# A minibinder for a 4Fe-4S ferredoxin-type protein

The target is a 4Fe-4S ferredoxin-type domain-containing protein from an Anaerolineae bacterium, and the sequence used may be one domain of it. Its binding site spans a helix, several neighbouring strands and their loops. The binder was a 66-residue miniprotein.

Target sequence: MAKRRGLVVNLERCTGCFACEVACKQEHNLPEGEKWIHVETLGPYEVNGELAMDFVPLATDKCDFCKSRVAAGREPFCVETCPTQALALHDEEQILCLLRTGPRIQICKMGD

Starting binder: GPSVKLKPAELSDEDLRKILDLMKKGIPNLHLIVDKNGNPRFFISKDGNLTEISHEKMAELILAAQ

All structures and outcomes described here were predicted by computation, and none was measured.

In the starting model, the binder's first helix lay against the target's helix around L96, while its first strand paired with the target's strand at I105 and I107. Each variant was built on the best design so far, called the current lead, and compared with it. Edits always refer to binder residues.

## The first helix and the paired strand

L20R+L50V left the binder a far weaker one in the prediction. In the binder's first helix, L20 had rested against target E92, I95 and M110, whereas arginine reached only L96. In the third strand, V50 kept its contact with target L58 and added H38. The pose shifted, and binder R17 lost its salt bridge to target E92. A charge in a largely nonpolar patch is a plausible cause, although neither edit was tested alone.

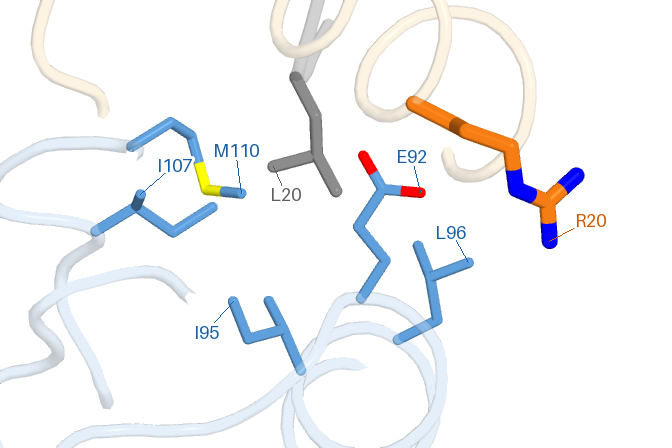
L20R beside target E92, I95, L96, I107 and M110, with the old side chain in gray, the new one in orange and target residues in blue. Dashes in these pictures mark polar contacts in a single prediction; a bond that most other predictions lack is treated as absent in the text.

Between the current lead and the K24R+I33T+N37D variant, the prediction favored neither. In the helix, R24 kept the contacts with target G111 and D112 and added R4. In the first strand, T33 exchanged target V56 and Q106 for L42. In the following loop, D37 lost a hydrogen bond to the backbone of target E46 and only grazed V47. Gains and losses may have cancelled, and the edits were not kept.

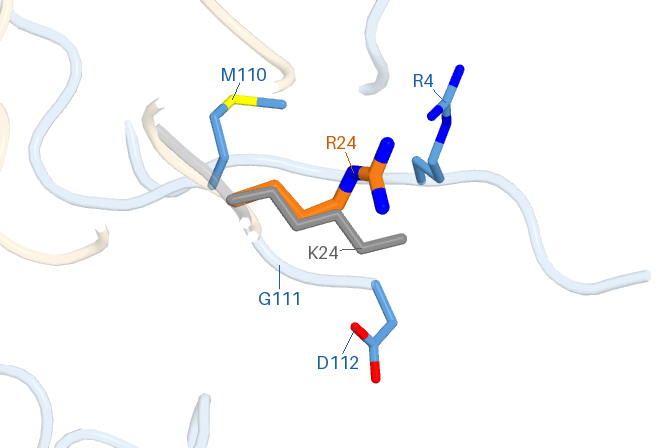
K24R with target R4, M110, G111 and D112.

When L16A+V34N was applied, the modelled interaction weakened. Helix residue L16 had leaned on target L96, which alanine hardly reached. Strand residue N34 retained the backbone hydrogen bonds to target R104 and I105 but no longer packed against R104. Both edits removed nonpolar surface, and either could account for the decline.

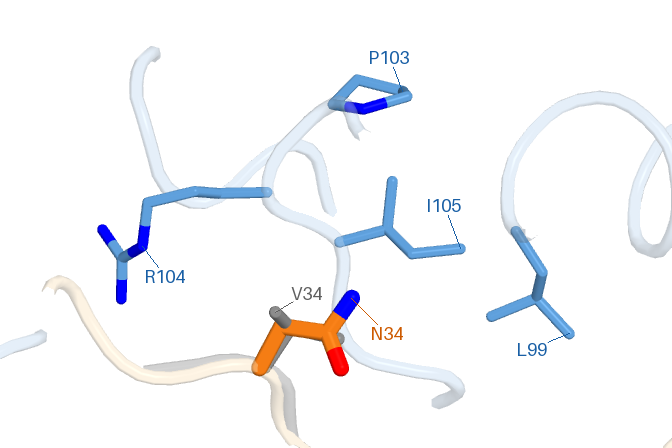
V34N with target L99, P103, R104 and I105.

When N29S+L32P was introduced, predicted binding was greatly weakened, and the binder could not be placed reliably. Loop residue N29 had hydrogen-bonded to the backbone of target D61. Strand residue L32 had touched target L99 and I107 and paired with the I107 backbone. Proline lacks an amide hydrogen and distorts strands, which makes it the likelier cause.

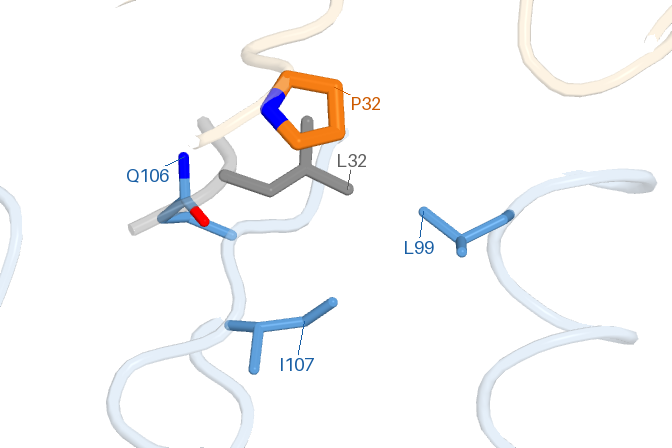
L32P with target L99, Q106 and I107.

## The two ends of the first helix

In the K24R variant, predicted recognition of the target was better, and it became the current lead. Arginine preserved the contacts with target G111 and D112 and lay against R4 despite their like charges, while binder N29 stopped packing against target D61. The broad guanidinium group probably offered more contact surface than lysine. By inference, I33T, N37D or both had masked this benefit earlier.

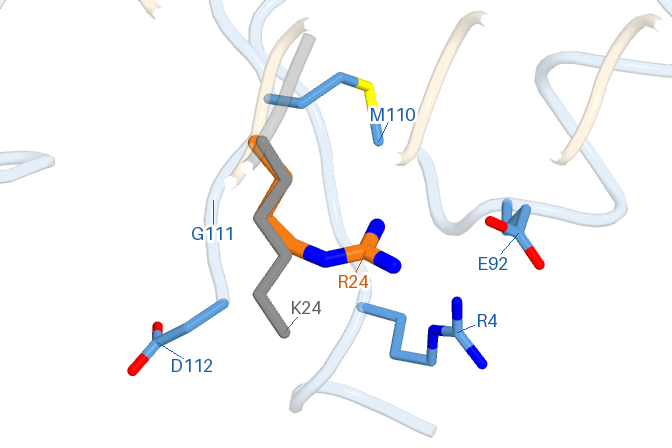
K24R with target R4, E92, M110, G111 and D112.

E10M+L11M+R41P left the binder weaker in the model. In the loop before the helix, M10 still only brushed target R100, and M11 kept its backbone hydrogen bond to that residue. In the second strand, P41 lost arginine's faint contacts with target L42 and Y45. Nearby, binder D35 lost its contact with target Y45, and binder K36 lost hydrogen bonds to target Y45 and M53. Proline may have disturbed that turn, but its effect was not isolated.

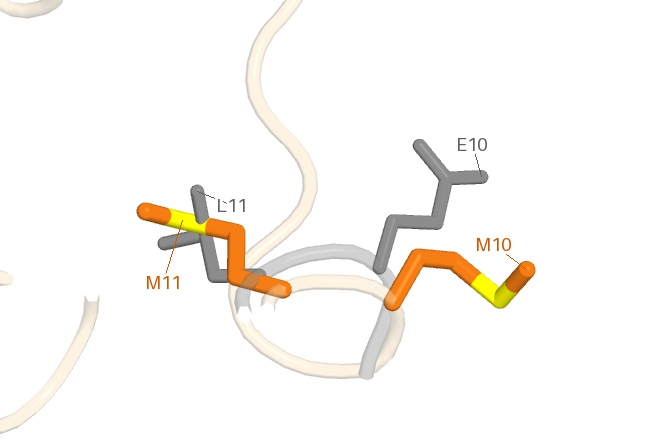
L11M and E10M, with no target residue close enough to be drawn.

Of the current lead and the M23E variant, the lead was by far the better predicted binder. Helix residue M23 had touched target I107 and M110, and glutamate retained only I107. A carboxylate against these nonpolar side chains would give up water without gaining a charged partner, which probably explains the large loss.

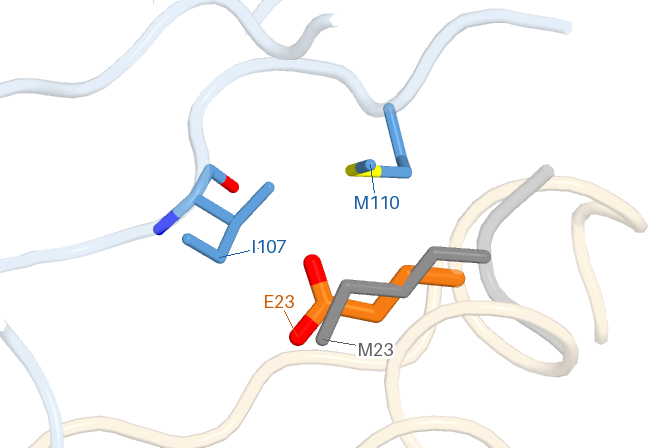
M23E with target I107 and M110.

## The face of the sheet

When H31Q+S45E was applied, the computed interaction strengthened, and both edits were carried forward. In the first strand, Q31 maintained the contact with target L58, packed against C108 and hydrogen-bonded to Q106 and the C108 backbone. In the second strand, S45 had scarcely reached target L58, whereas E45 lay against L58 and T60 and hydrogen-bonded to H38. Flexible polar side chains seemed to suit this mixed surface, though the credit could not be divided.

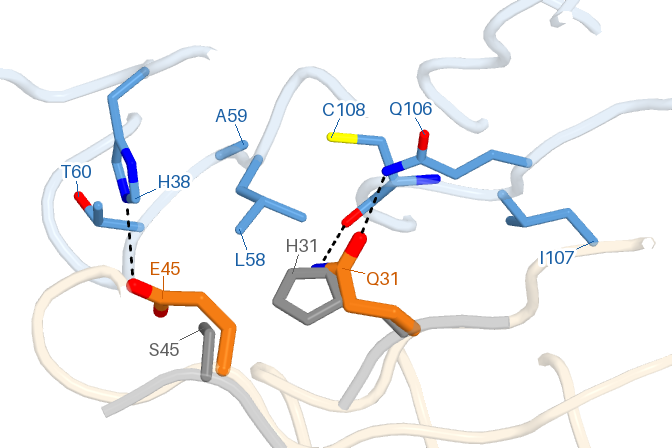
H31Q and S45E with target H38, L58, A59, T60, Q106, I107 and C108.

When L50K was introduced, predicted binding was essentially unchanged, and the lead stood. Lysine preserved the contact with target L58, added L42 and hydrogen-bonded to the T41 backbone, while binder I33 lost touch with target L42. Its long aliphatic stem could apparently stand in for leucine.

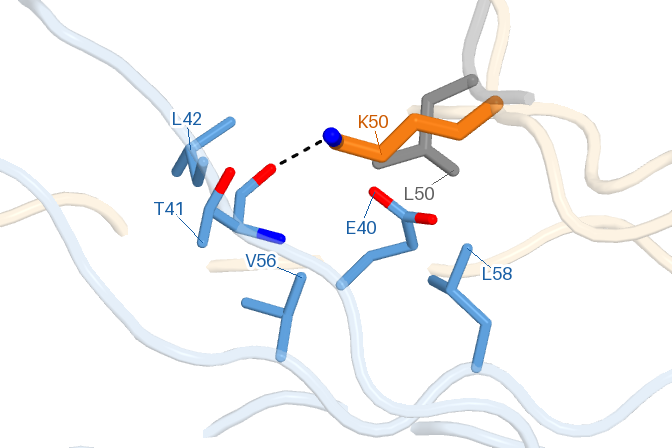
L50K with target E40, T41, L42, V56 and L58.

In the R41V variant, modelled recognition was poorer. Binder R41 had only skimmed target L42 and Y45, and valine made no lasting contact. So small a change at the interface does not explain the result.

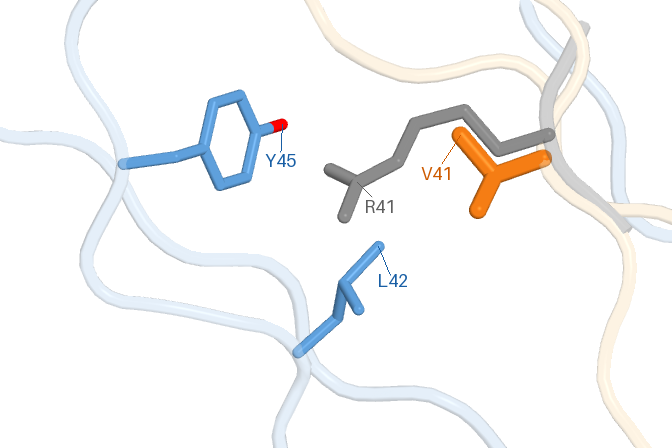
R41V with target L42 and Y45.

## Around the target's helix and beyond

L11I+L20F+V34I left the binder stronger in the prediction, and this variant became the current lead. Binder I11 preserved the backbone hydrogen bond to target R100. F20 covered target E92, I95, I107 and M110, as leucine had in the lead, and added L96, which binder R17 ceased to touch. I34 kept the strand pairing and gained contacts with the side chains of target L99 and I105. Fuller nonpolar packing probably helped, although no single edit could be credited.

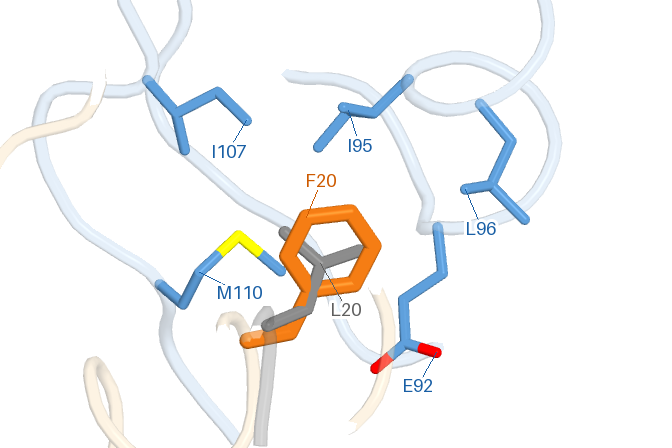
L20F with target E92, I95, L96, I107 and M110.

Of the current lead and the A9K variant, neither was the better predicted binder, so alanine stayed. This loop position traded a backbone hydrogen bond to target R100 for packing against it, and binder D13 lost contact with target L96. The exchange appeared to matter little.

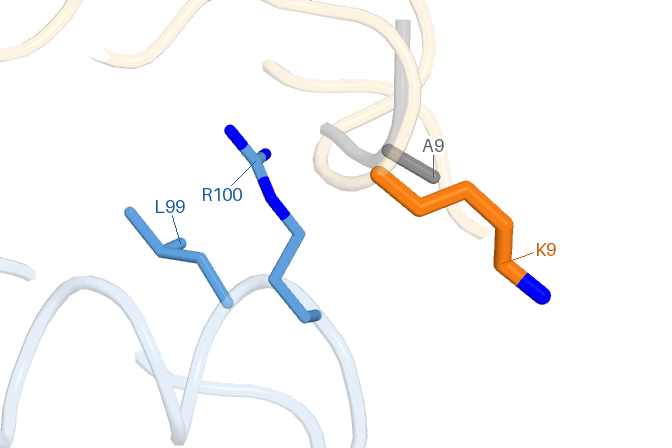
A9K with target L99 and R100.

When L63K was applied, the expected interaction persisted unchanged, and the edit was not kept. Neither side chain at this position in the binder's second helix made sustained contact with the target. Binder E45 stopped packing against target H38, at no evident cost.

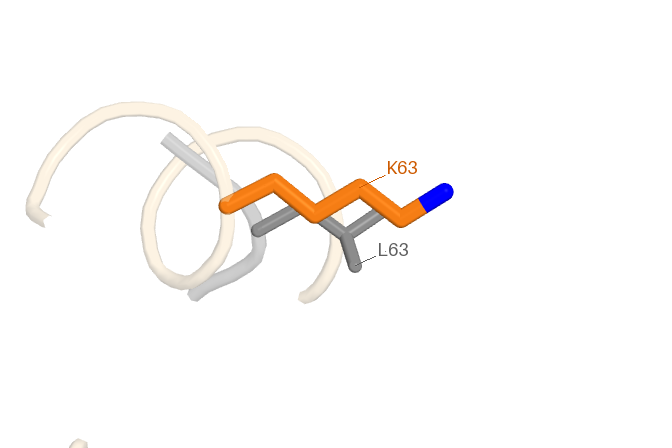
L63K, with no target residue near enough to be shown.

When L6K+P8V was introduced, computed binding stayed about the same, as did the lead. Loop position 6 remained off the interface, and V8 reproduced proline's contact with target L99 and its backbone hydrogen bond to R100. A backbone bond can survive a change of side chain, which may explain the tolerance. Binder R17 lost its salt bridge to target E92 without an apparent penalty.

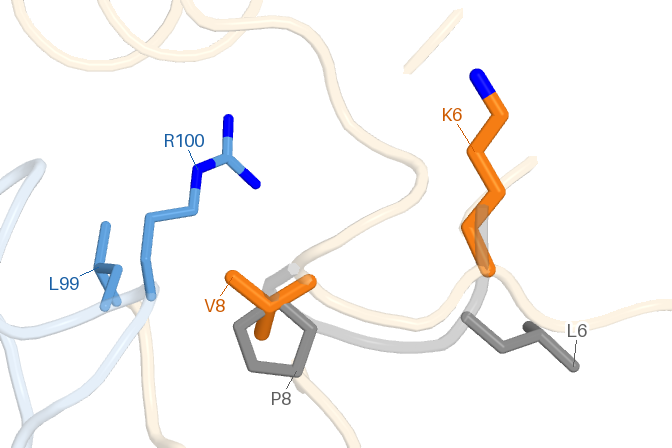
P8V and L6K with target L99 and R100.

In the A9K+L30I+L63K variant, predicted recognition was intact but no better, so the lead was retained. K9 lost the hydrogen bond to target R100, I30 lost marginal contacts with target I107 and C108, and K63 stayed clear. Binder I33 parted from target V56, and binder E45 from target H38, suggesting that neither contact was essential.

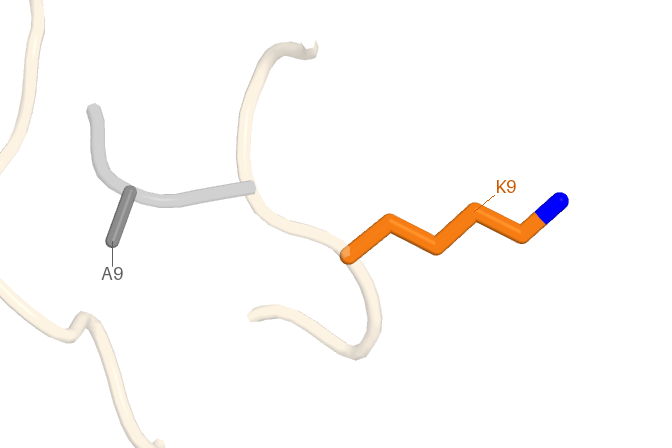
A9K, with the old binder laid onto the new pose and no target residue close enough to be drawn.

## The first strand and the loop entering it

N29L+Q31S+I33Y left the binder weaker in the model. L29 touched target T60 but lost the hydrogen bond to D61. S31 still hydrogen-bonded to target Q106 and reached the I107 backbone, but gave up L58 and C108. Y33 left target Q106, added L11 and D54, and hydrogen-bonded to Y45 and D54. Binder E45 also lost target H38 and L58. The tyrosine's new bonds apparently did not offset the combined losses.

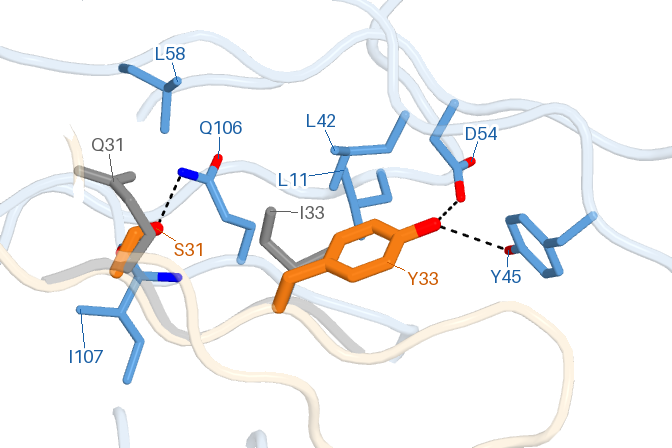
I33Y and Q31S with target L11, L42, Y45, D54, L58, Q106 and I107.

Of the current lead and the S12N+N29F variant, the better predicted binder was the lead. Position 12, just before the helix, only brushed target R100 with either side chain. F29 made no stable contact, forfeiting the hydrogen bond to target D61. Binder R17 also lost target E92, and binder I33 lost target V56. Every replacement of N29 had accompanied a decline, which suggested a role for its amide, though none was tested alone.

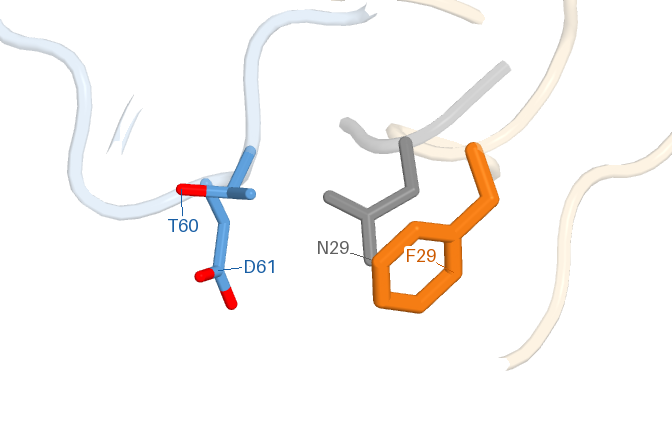
N29F with target T60 and D61.

When I33N was applied, the modelled interaction weakened. Asparagine stayed against target L42 and Q106 and gained a hydrogen bond to Q106, but lost V56. Binder K36 picked up target V47 and A52. Because the V56 contact had been lost harmlessly before, the cost more probably lay in placing a polar group on a largely nonpolar patch, or in asparagine's poorer fit to a strand.

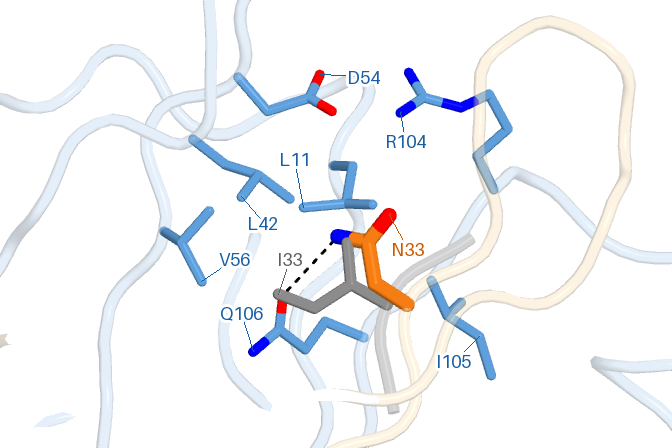
I33N with target L11, L42, D54, V56, R104, I105 and Q106.

## What the target wants from a binder

The best design carried L11I+L20F+K24R+H31Q+V34I+S45E. It was predicted to bind far better than the starting design, and its interface was modelled with confidence.

Final binder: GPSVKLKPAEISDEDLRKIFDLMRKGIPNLQLIIDKNGNPRFFIEKDGNLTEISHEKMAELILAAQ

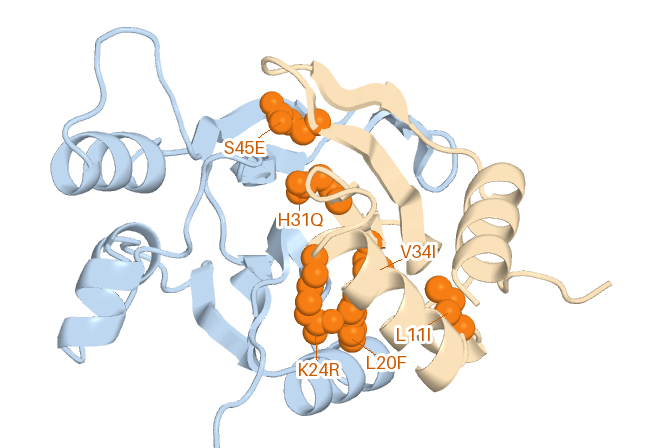
The final complex, with the target in pale blue, the binder in pale orange and the side chains that differ from the start as orange spheres.

The predictions favored a nonpolar helix face, with binder L16, F20 and M23 covering target I95, L96, L99, I107 and M110. They also favored an intact paired strand, with L32, I33 and I34 supplying hydrophobic side chains and positions 32 and 34 bonding to the backbone of target I107 and I105.

Around this core, the models preferred polar side chains with reachable partners. Binder R24 lay against target R4 and, in the final model, formed a salt bridge with E92 and a hydrogen bond to the G111 backbone. Binder N29 met target D61, Q31 met Q106 and C108, and E45 met H38 and L58. Binder positions 6, 8, 9, 30, 50 and 63 tolerated the changes seen in the neutral variants.

The predictions argued against glutamate at binder position 23, asparagine at 33 and valine at 41, each tested alone. Combined edits also cautioned against a charge at 20, a small residue at 16, a polar one at 34, the loss of N29 and proline in the strands. New hydrogen bonds did not guarantee better predicted binding, and the favored design added them while keeping its nonpolar core intact.